Side-chain changes in a minibinder against a Microcystis pentapeptide repeat-containing protein

Target: MADPSDLMKAMRRDKNLMDADLSDADLRHADLRRAILRDADLSGANLSGANLSGAMLIRANLSGANLRDADLSGAHLRRANLSHADLSGADLSGADLSGANLEGTKMPEGWEFSVRDS

Starting binder: SKAEYEQELIILLQYAKDDPKLFIEVMKDYLKDNEGKIDEDYHNILREAVKDAGKIPSAVREVTRIIKESFRRQ

Computed backbone of the complex, before any changes:
């Protein structure tokens, strides 16, 4: 379960969310542009429609997260855990997925042609 | 590996360079996470910039240059 302090930071658009516990959080349509979410726990979170453009999600845990229709354009997802996440309709244009765990992930159509070449 | 966390550090520096409060917060965490693991001279540059926000722009430029130069030799 999400830490209440970390959830409040996310809802207030505080950029520093390093190591945050946002597990199972309701972050639908949240504005997380360029947020620093390195090593954050977003497992099981509902991020549908969230704006994560340019967010730093290096080694973030997004396993089982709902990212339907989320904006992940330009996001840094190196080594992120996206296993069993739902990225249907998500925008991955220019995203860096180097080393990400995509086991069981529902990927948006055409994602291979939109992501950043490493 | 060393190369991996140095790539991460460059990204952190770019995100925090224009926000001194953010820089201090994320660099303190970075330095604590790497305490006792890696002894790099540029970590001292970062420690000084955490103590003196006026040094942040030069620290970002110098540390970025040092790390990128290291990558070119590989």
């Amino acid at each position: 379960m999400a830490d209440p302090s970390d959830l409040m930071k996310a809802m207030r658009r505080d950029k520093n969310l390093m190591d945050a516990d946002l597990s199972d959080a309701d972050l639908r349509h949240a504005d997380l542009r360029r947020a620093i979410l390195r090593d954050a726990d977003l497992s099981g979170a509902n991020l549908s429609g969230a704006n994560l453009s340019g967010a730093m999600l290096i080694r973030a845990n997004l396993s089982g997260a709902n990212l339907r229709d989320a904006d992940l354009s330009g996001a840094h997802l190196r080594r992120a855990n996206l296993s069993h996440a739902d990225l249907s309709g998500a925008d991955l244009s220019g995203a860096d997925l180097s080393g990400a765990n995509l086991e069981g992930t529902k990927m948006p159509e055409g994602w291979e042609f939109s992501v950043r070449d490493s | 590996s060393k190369a991996e966390y140095e790539q991460e550090l460059i990204i952190l520096l770019q995100y925090a360079k224009d926000d001194p409060k953010l820089f201090i917060e994320v660099m303190k965490d970075y330095l604590k996470d790497n305490e006792g693991k890696i002894d790099e001279d540029y970590h001292n540059i970062l420690r000084e910039a955490v103590k003196d926000a006026g040094k942040i722009p030069s620290a970002v430029r110098e540390v970025t240059r040092i790390i990128k130069e290291s990558f070119r030799r590989q």

The site lies in the target's loops, where hydrophobic Met18, Ile36, Met56 and Ile58 sit among polar and charged residues. The binder's first helix sets Ile11, Leu12 and Tyr15 against this surface, with salt bridges from Glu4 to target Arg79 and from Glu8 to target Arg38 and Arg59. Its second helix contributes Leu22, Glu25, Val26, Asp29 and Asp33.

All structures and outcomes here are computed predictions, and experiments might show otherwise. Each mutant is made from and compared with the reference, the best design so far. Changes always refer to binder residues.

Q: Is the p.Asp29Met mutant predicted to be a poorer binder than the reference?

A: Yes, poorer. Asp29 rests against target Met18, near the like charge of target Asp19. Methionine removes that charge but yields no reliable pose, so relieving the repulsion is apparently not enough.

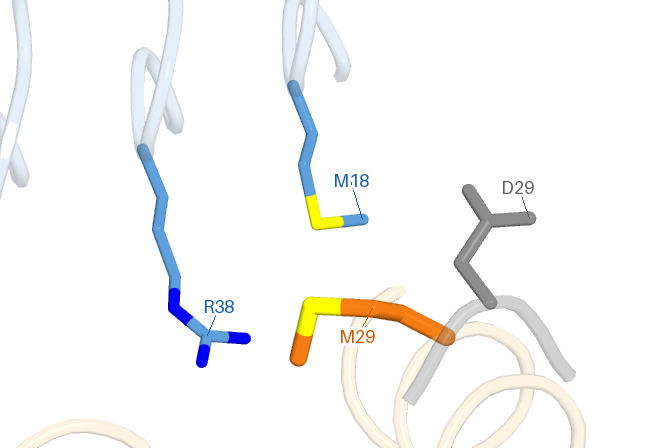
Position 29 in p.Asp29Met beside target Met18 and Arg38, with the old side chain gray, the new one orange and target residues blue. Dashes in these pictures mark polar contacts in a single prediction; only those that persist from model to model count as bonds in the text.

Q: If p.Glu25Ser/p.Asp29Gln is made, does predicted binding suffer?

A: No, it improves, and this becomes the reference. Ser25 keeps the hydrogen bond to target Asn16. Gln29 still lies against target Met18 and now hydrogen bonds to Asp19. Turning repulsion into a hydrogen bond plausibly helps, though neither change is tested alone.

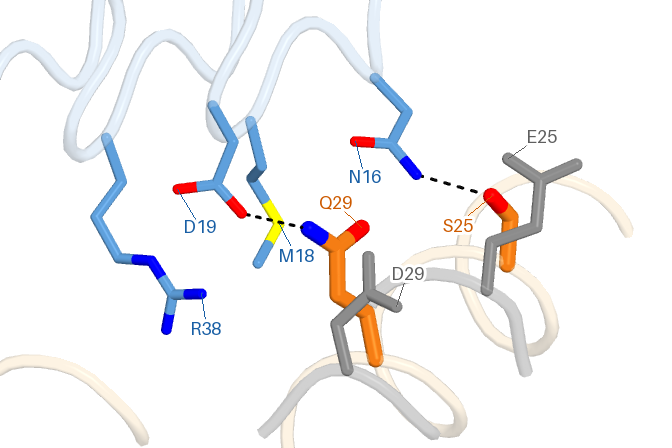
The p.Glu25Ser/p.Asp29Gln changes with target Asn16, Met18, Asp19 and Arg38.

Q: Is modelled binding gained or reduced with p.Ile11Thr/p.Leu22Lys?

A: Greatly reduced. Ile11 covers target Met56 and His76, while Leu22 meets target Lys15, Asn16 and Ile36. The mutant has no dependable pose. Both replacements are more polar, and lysine may repel target Lys15, so either could be responsible.

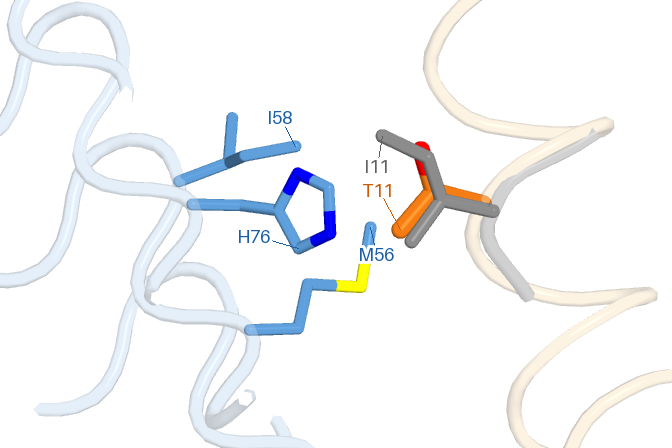
The p.Ile11Thr change, laid onto the reference pose, with target Met56, Ile58 and His76.

Q: Should p.Gln7Phe/p.Asp33Val go into an affinity-maturation round?

A: Optional; predicted binding is about the same, and the reference stays. In the first helix, Phe7 leans on target Arg78, which Gln7 only grazes. Val33 gives up both a salt bridge to target Arg38 and repulsion from Asp19. These effects may cancel, or each may be small.

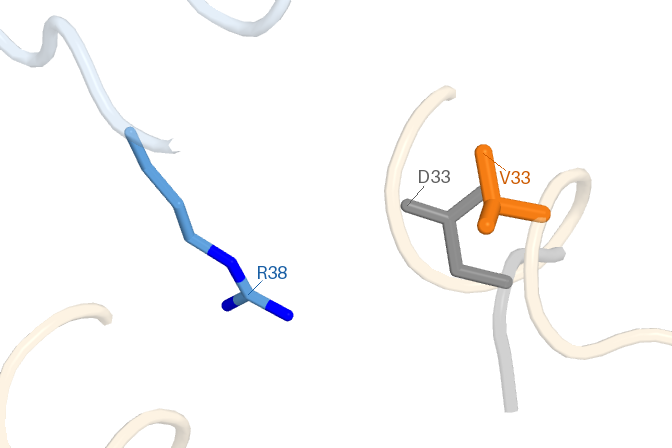
The p.Asp33Val change with target Arg38.

Q: Is p.Ile11Asp expected to bind more poorly than the reference?

A: Yes, far more poorly. Isoleucine's packing against target Met56 and His76 dwindles to glancing contact with those residues and Ile58. A short, charged side chain probably suits this hydrophobic patch badly, and a new salt bridge from binder Glu8 to target Arg79 does not compensate.

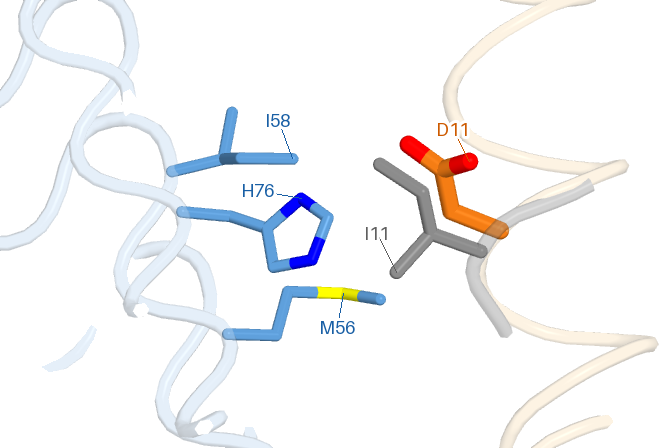
The p.Ile11Asp change with target Met56, Ile58 and His76.

Q: If p.Tyr15Met is made, does computed binding suffer?

A: No, it improves, and Met15 is carried forward. Tyrosine contacts target Arg34, Ile36, Gly54, Met56 and His76, hydrogen bonding to His76 and the Gly54 backbone. Methionine forgoes those bonds and nestles against target Arg34, Ile36, Ala55 and Met56. Its flexible, nonpolar chain may fit well enough to outweigh them.

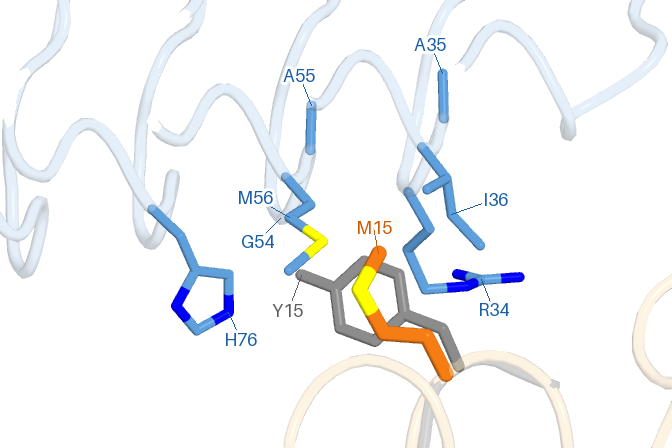
The p.Tyr15Met change with target Arg34, Ile36, Gly54, Ala55, Met56 and His76.

Q: Is predicted binding gained or reduced with p.Leu22Trp?

A: Sharply reduced. Leucine fits against target Lys15, Asn16 and Ile36, whereas the tryptophan mutant cannot be placed with confidence. The large ring is probably too bulky here.

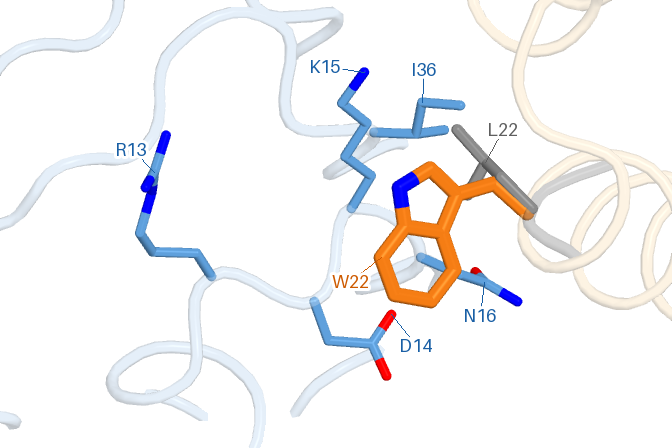
The p.Leu22Trp change with target Arg13, Asp14, Lys15, Asn16 and Ile36.

Q: Should p.Ile11Leu go into an affinity-maturation round?

A: Yes; it is predicted to boost binding, and it joins the reference. Both side chains touch target Met56 and His76, so the contacts do not explain the gain. Leucine's different branching or greater preference for helices might.

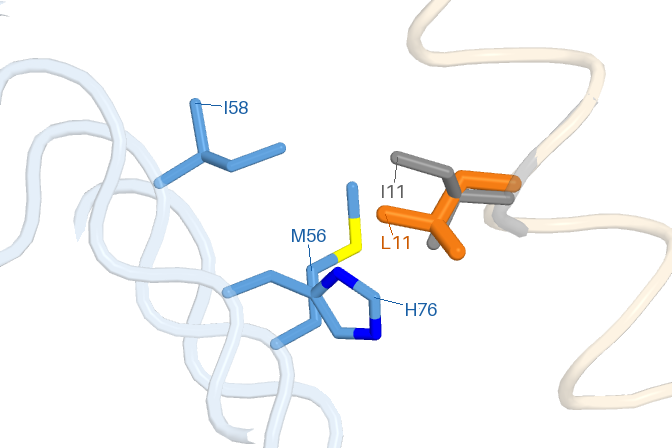
The p.Ile11Leu change with target Met56, Ile58 and His76.

Q: Is p.Val26Ala modelled as a poorer binder than the reference?

A: Yes, much poorer. Val26 sits against target Asn16 and Met18, and with alanine no convincing pose emerges. A lone methyl group probably leaves that space underfilled.

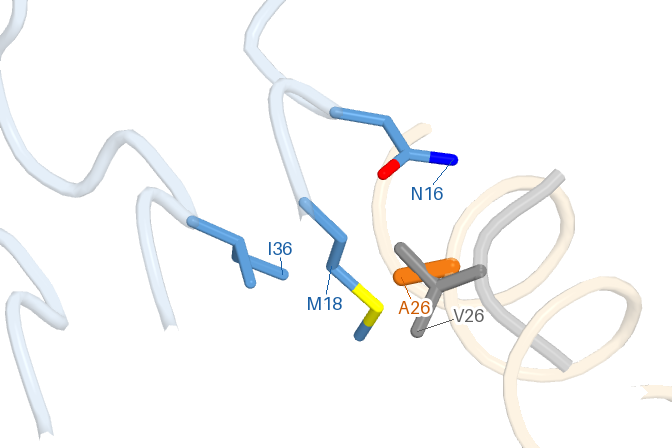
The p.Val26Ala change with target Asn16, Met18 and Ile36.

Q: If p.Leu12Ile is made, does predicted binding suffer?

A: Yes, severely. Leu12 presses against target Ile36 and Met56, while the mutant's placement is uncertain. Isoleucine has the same size but branches nearer the backbone, which suggests that shape matters here.

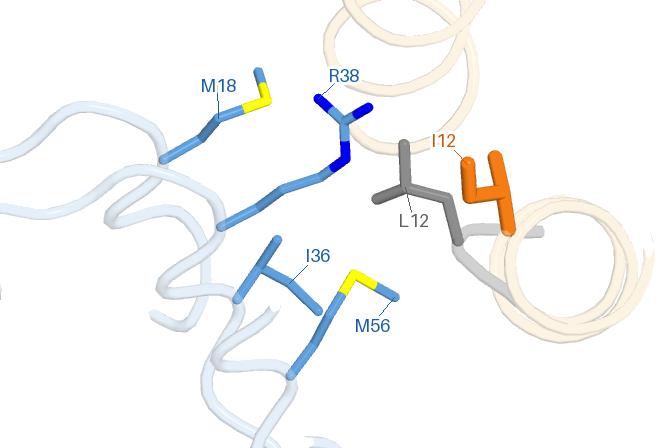
The p.Leu12Ile change with target Met18, Ile36, Arg38 and Met56.

Q: Is computed binding gained or reduced with p.Asn34Val/p.Ile66Arg?

A: Gained, and both changes enter the reference. Neither original residue holds a steady target contact. Val34, in the second helix, just brushes target Arg38, and Arg66, in the fourth, makes no lasting contact. Elsewhere, binder Tyr30 settles against target Arg38 and binder Glu8 loses its packing against target Ile58. The benefit may be indirect and cannot be assigned to either change.

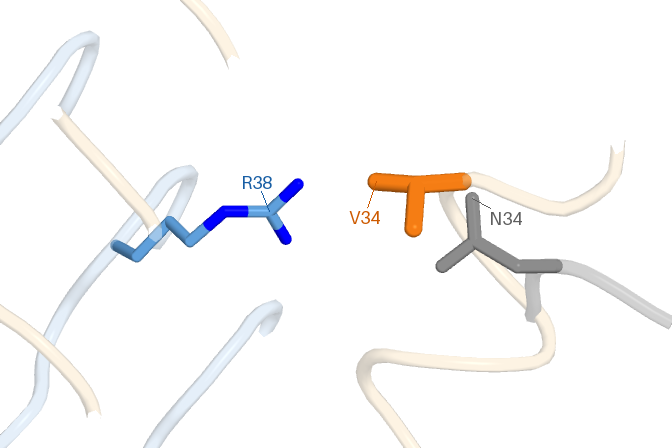
The p.Asn34Val change with target Arg38.

Q: Should p.Leu11Phe/p.Val26Leu go into an affinity-maturation round?

A: No; it is predicted to undermine binding badly. Phe11 keeps target Met56 but trades His76 for Ile58. Leu26 retains target Asn16 and Met18 and also reaches Ile36. Either larger side chain may crowd the interface despite the new contacts.

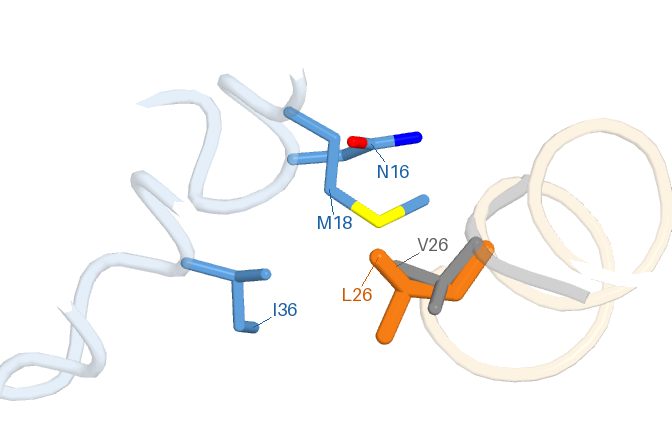
The p.Val26Leu change with target Asn16, Met18 and Ile36.

Q: Is p.Leu11Phe/p.Asp33Glu predicted to be a poorer binder than the reference?

A: Yes, poorer. Phe11 leaves target Met56 and His76 for Ile58. Glu33, like aspartate, pairs with target Arg38 and lies near Asp19. Binder Glu8 also loses its packing against target Met56 and approaches the like charge of target Asp39. The shifts cast suspicion on phenylalanine, but its effect is not isolated.

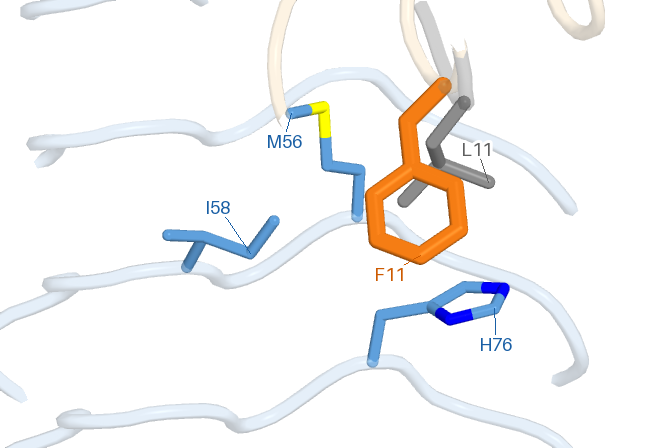
The p.Leu11Phe change with target Met56, Ile58 and His76.

Q: If p.Glu8Gln/p.Ser25Gln is made, does modelled binding suffer?

A: Yes, greatly. Glu8 forms salt bridges with target Arg38 and Arg59, and Ser25 hydrogen bonds to target Asn16. The mutant adopts a different pose in which neither glutamine keeps a steady contact. Lost charge at 8, added length at 25, or both could be the cause.

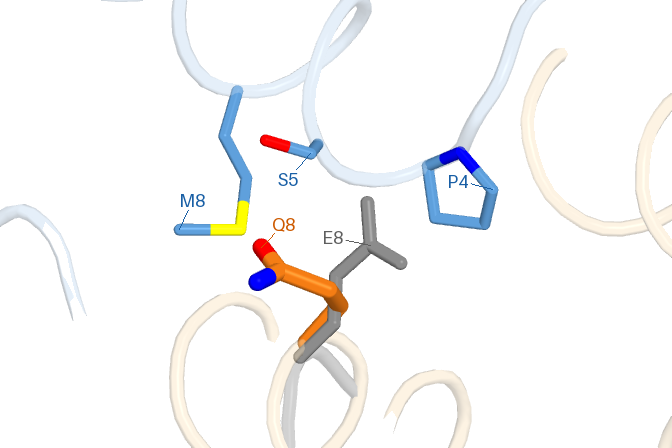
The p.Glu8Gln change, with the old binder laid onto the new pose, beside target Pro4, Ser5 and Met8.

Q: Is predicted binding gained or reduced with p.Ser25Glu/p.Gln29Asp?

A: Much reduced. Both starting acids return. Glu25 still hydrogen bonds to target Asn16, but loses the backbone bond made by Ser25 and lies near target Asp14. Asp29 stays against target Met18 but lacks glutamine's hydrogen bonds to Asn16, Asp19 and the Met18 backbone. Neutral polar groups seem better suited to this aspartate-flanked stretch.

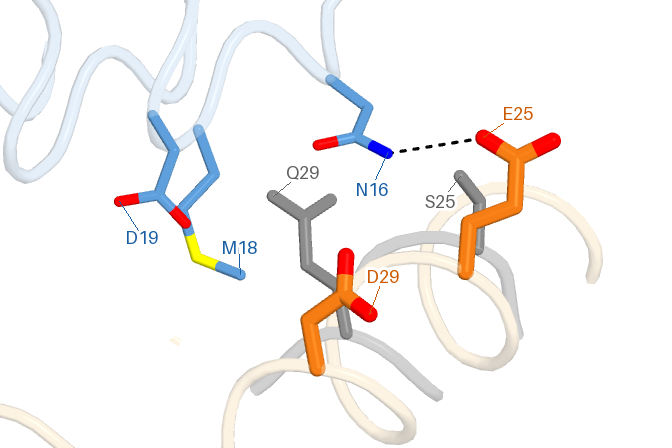
The p.Ser25Glu/p.Gln29Asp changes with target Asn16, Met18 and Asp19.

Q: Should p.Leu22Ala/p.Ser25Val go into an affinity-maturation round?

A: No; it is expected to weaken binding severely. No trustworthy pose results. Alanine offers little of leucine's reach toward target Lys15, Asn16 and Ile36, and valine has no hydroxyl to bond with target Asn16. Either loss could account for the result.

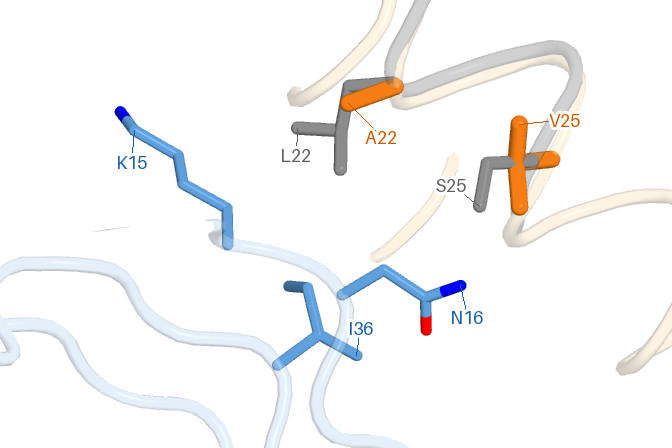
The p.Leu22Ala/p.Ser25Val changes with target Lys15, Asn16 and Ile36.

The best design of the series carries p.Ile11Leu/p.Tyr15Met/p.Glu25Ser/p.Asp29Gln/p.Asn34Val/p.Ile66Arg. It is predicted to bind far better than the start, and its interface is modelled with confidence.

Final binder: SKAEYEQELILLLQMAKDDPKLFISVMKQYLKDVEGKIDEDYHNILREAVKDAGKIPSAVREVTRRIKESFRRQ

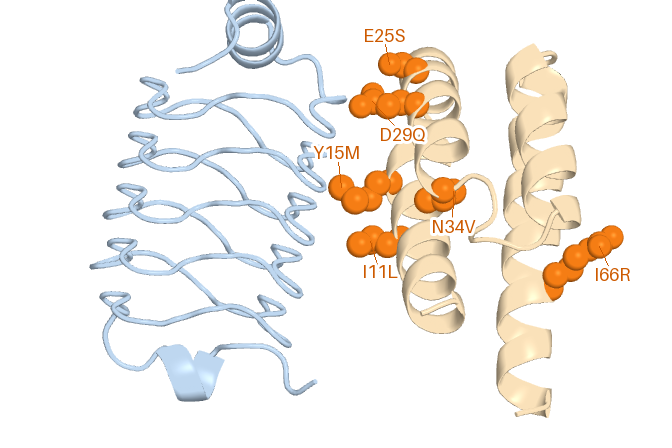
The final complex, with the target pale blue, the binder pale orange and side chains that differ from the start as orange spheres.

The predictions favor medium-sized nonpolar side chains at the heart of the interface: binder Leu11 on target Met56 and His76, binder Leu12 and Met15 on target Ile36 and Met56, binder Leu22 on target Lys15, Asn16 and Ile36, and binder Val26 on target Asn16 and Met18. Shape appears to count, since leucine outranks isoleucine at both 11 and 12, and methionine outranks tyrosine at 15.

Around this core, the favored design presents acids to the target's arginines, with Glu4 facing Arg79 and Glu8 facing Arg38 and Arg59. It offers neutral hydrogen-bonding residues, Ser25 and Gln29 together, to the target's Asn16 to Asp19 stretch. Binder Tyr30 and Asp33 also meet target Arg38, though Asp33 seems replaceable, at least alongside Phe7.

The predictions argue against aspartate at binder position 11, tryptophan at 22, alanine at 26, methionine at 29, and paired acids at 25 and 29. Glutamine at 8, threonine or phenylalanine at 11, lysine or alanine at 22, glutamine or valine at 25, leucine at 26 and glutamate at 33 also warrant caution, although each is seen only with a second change.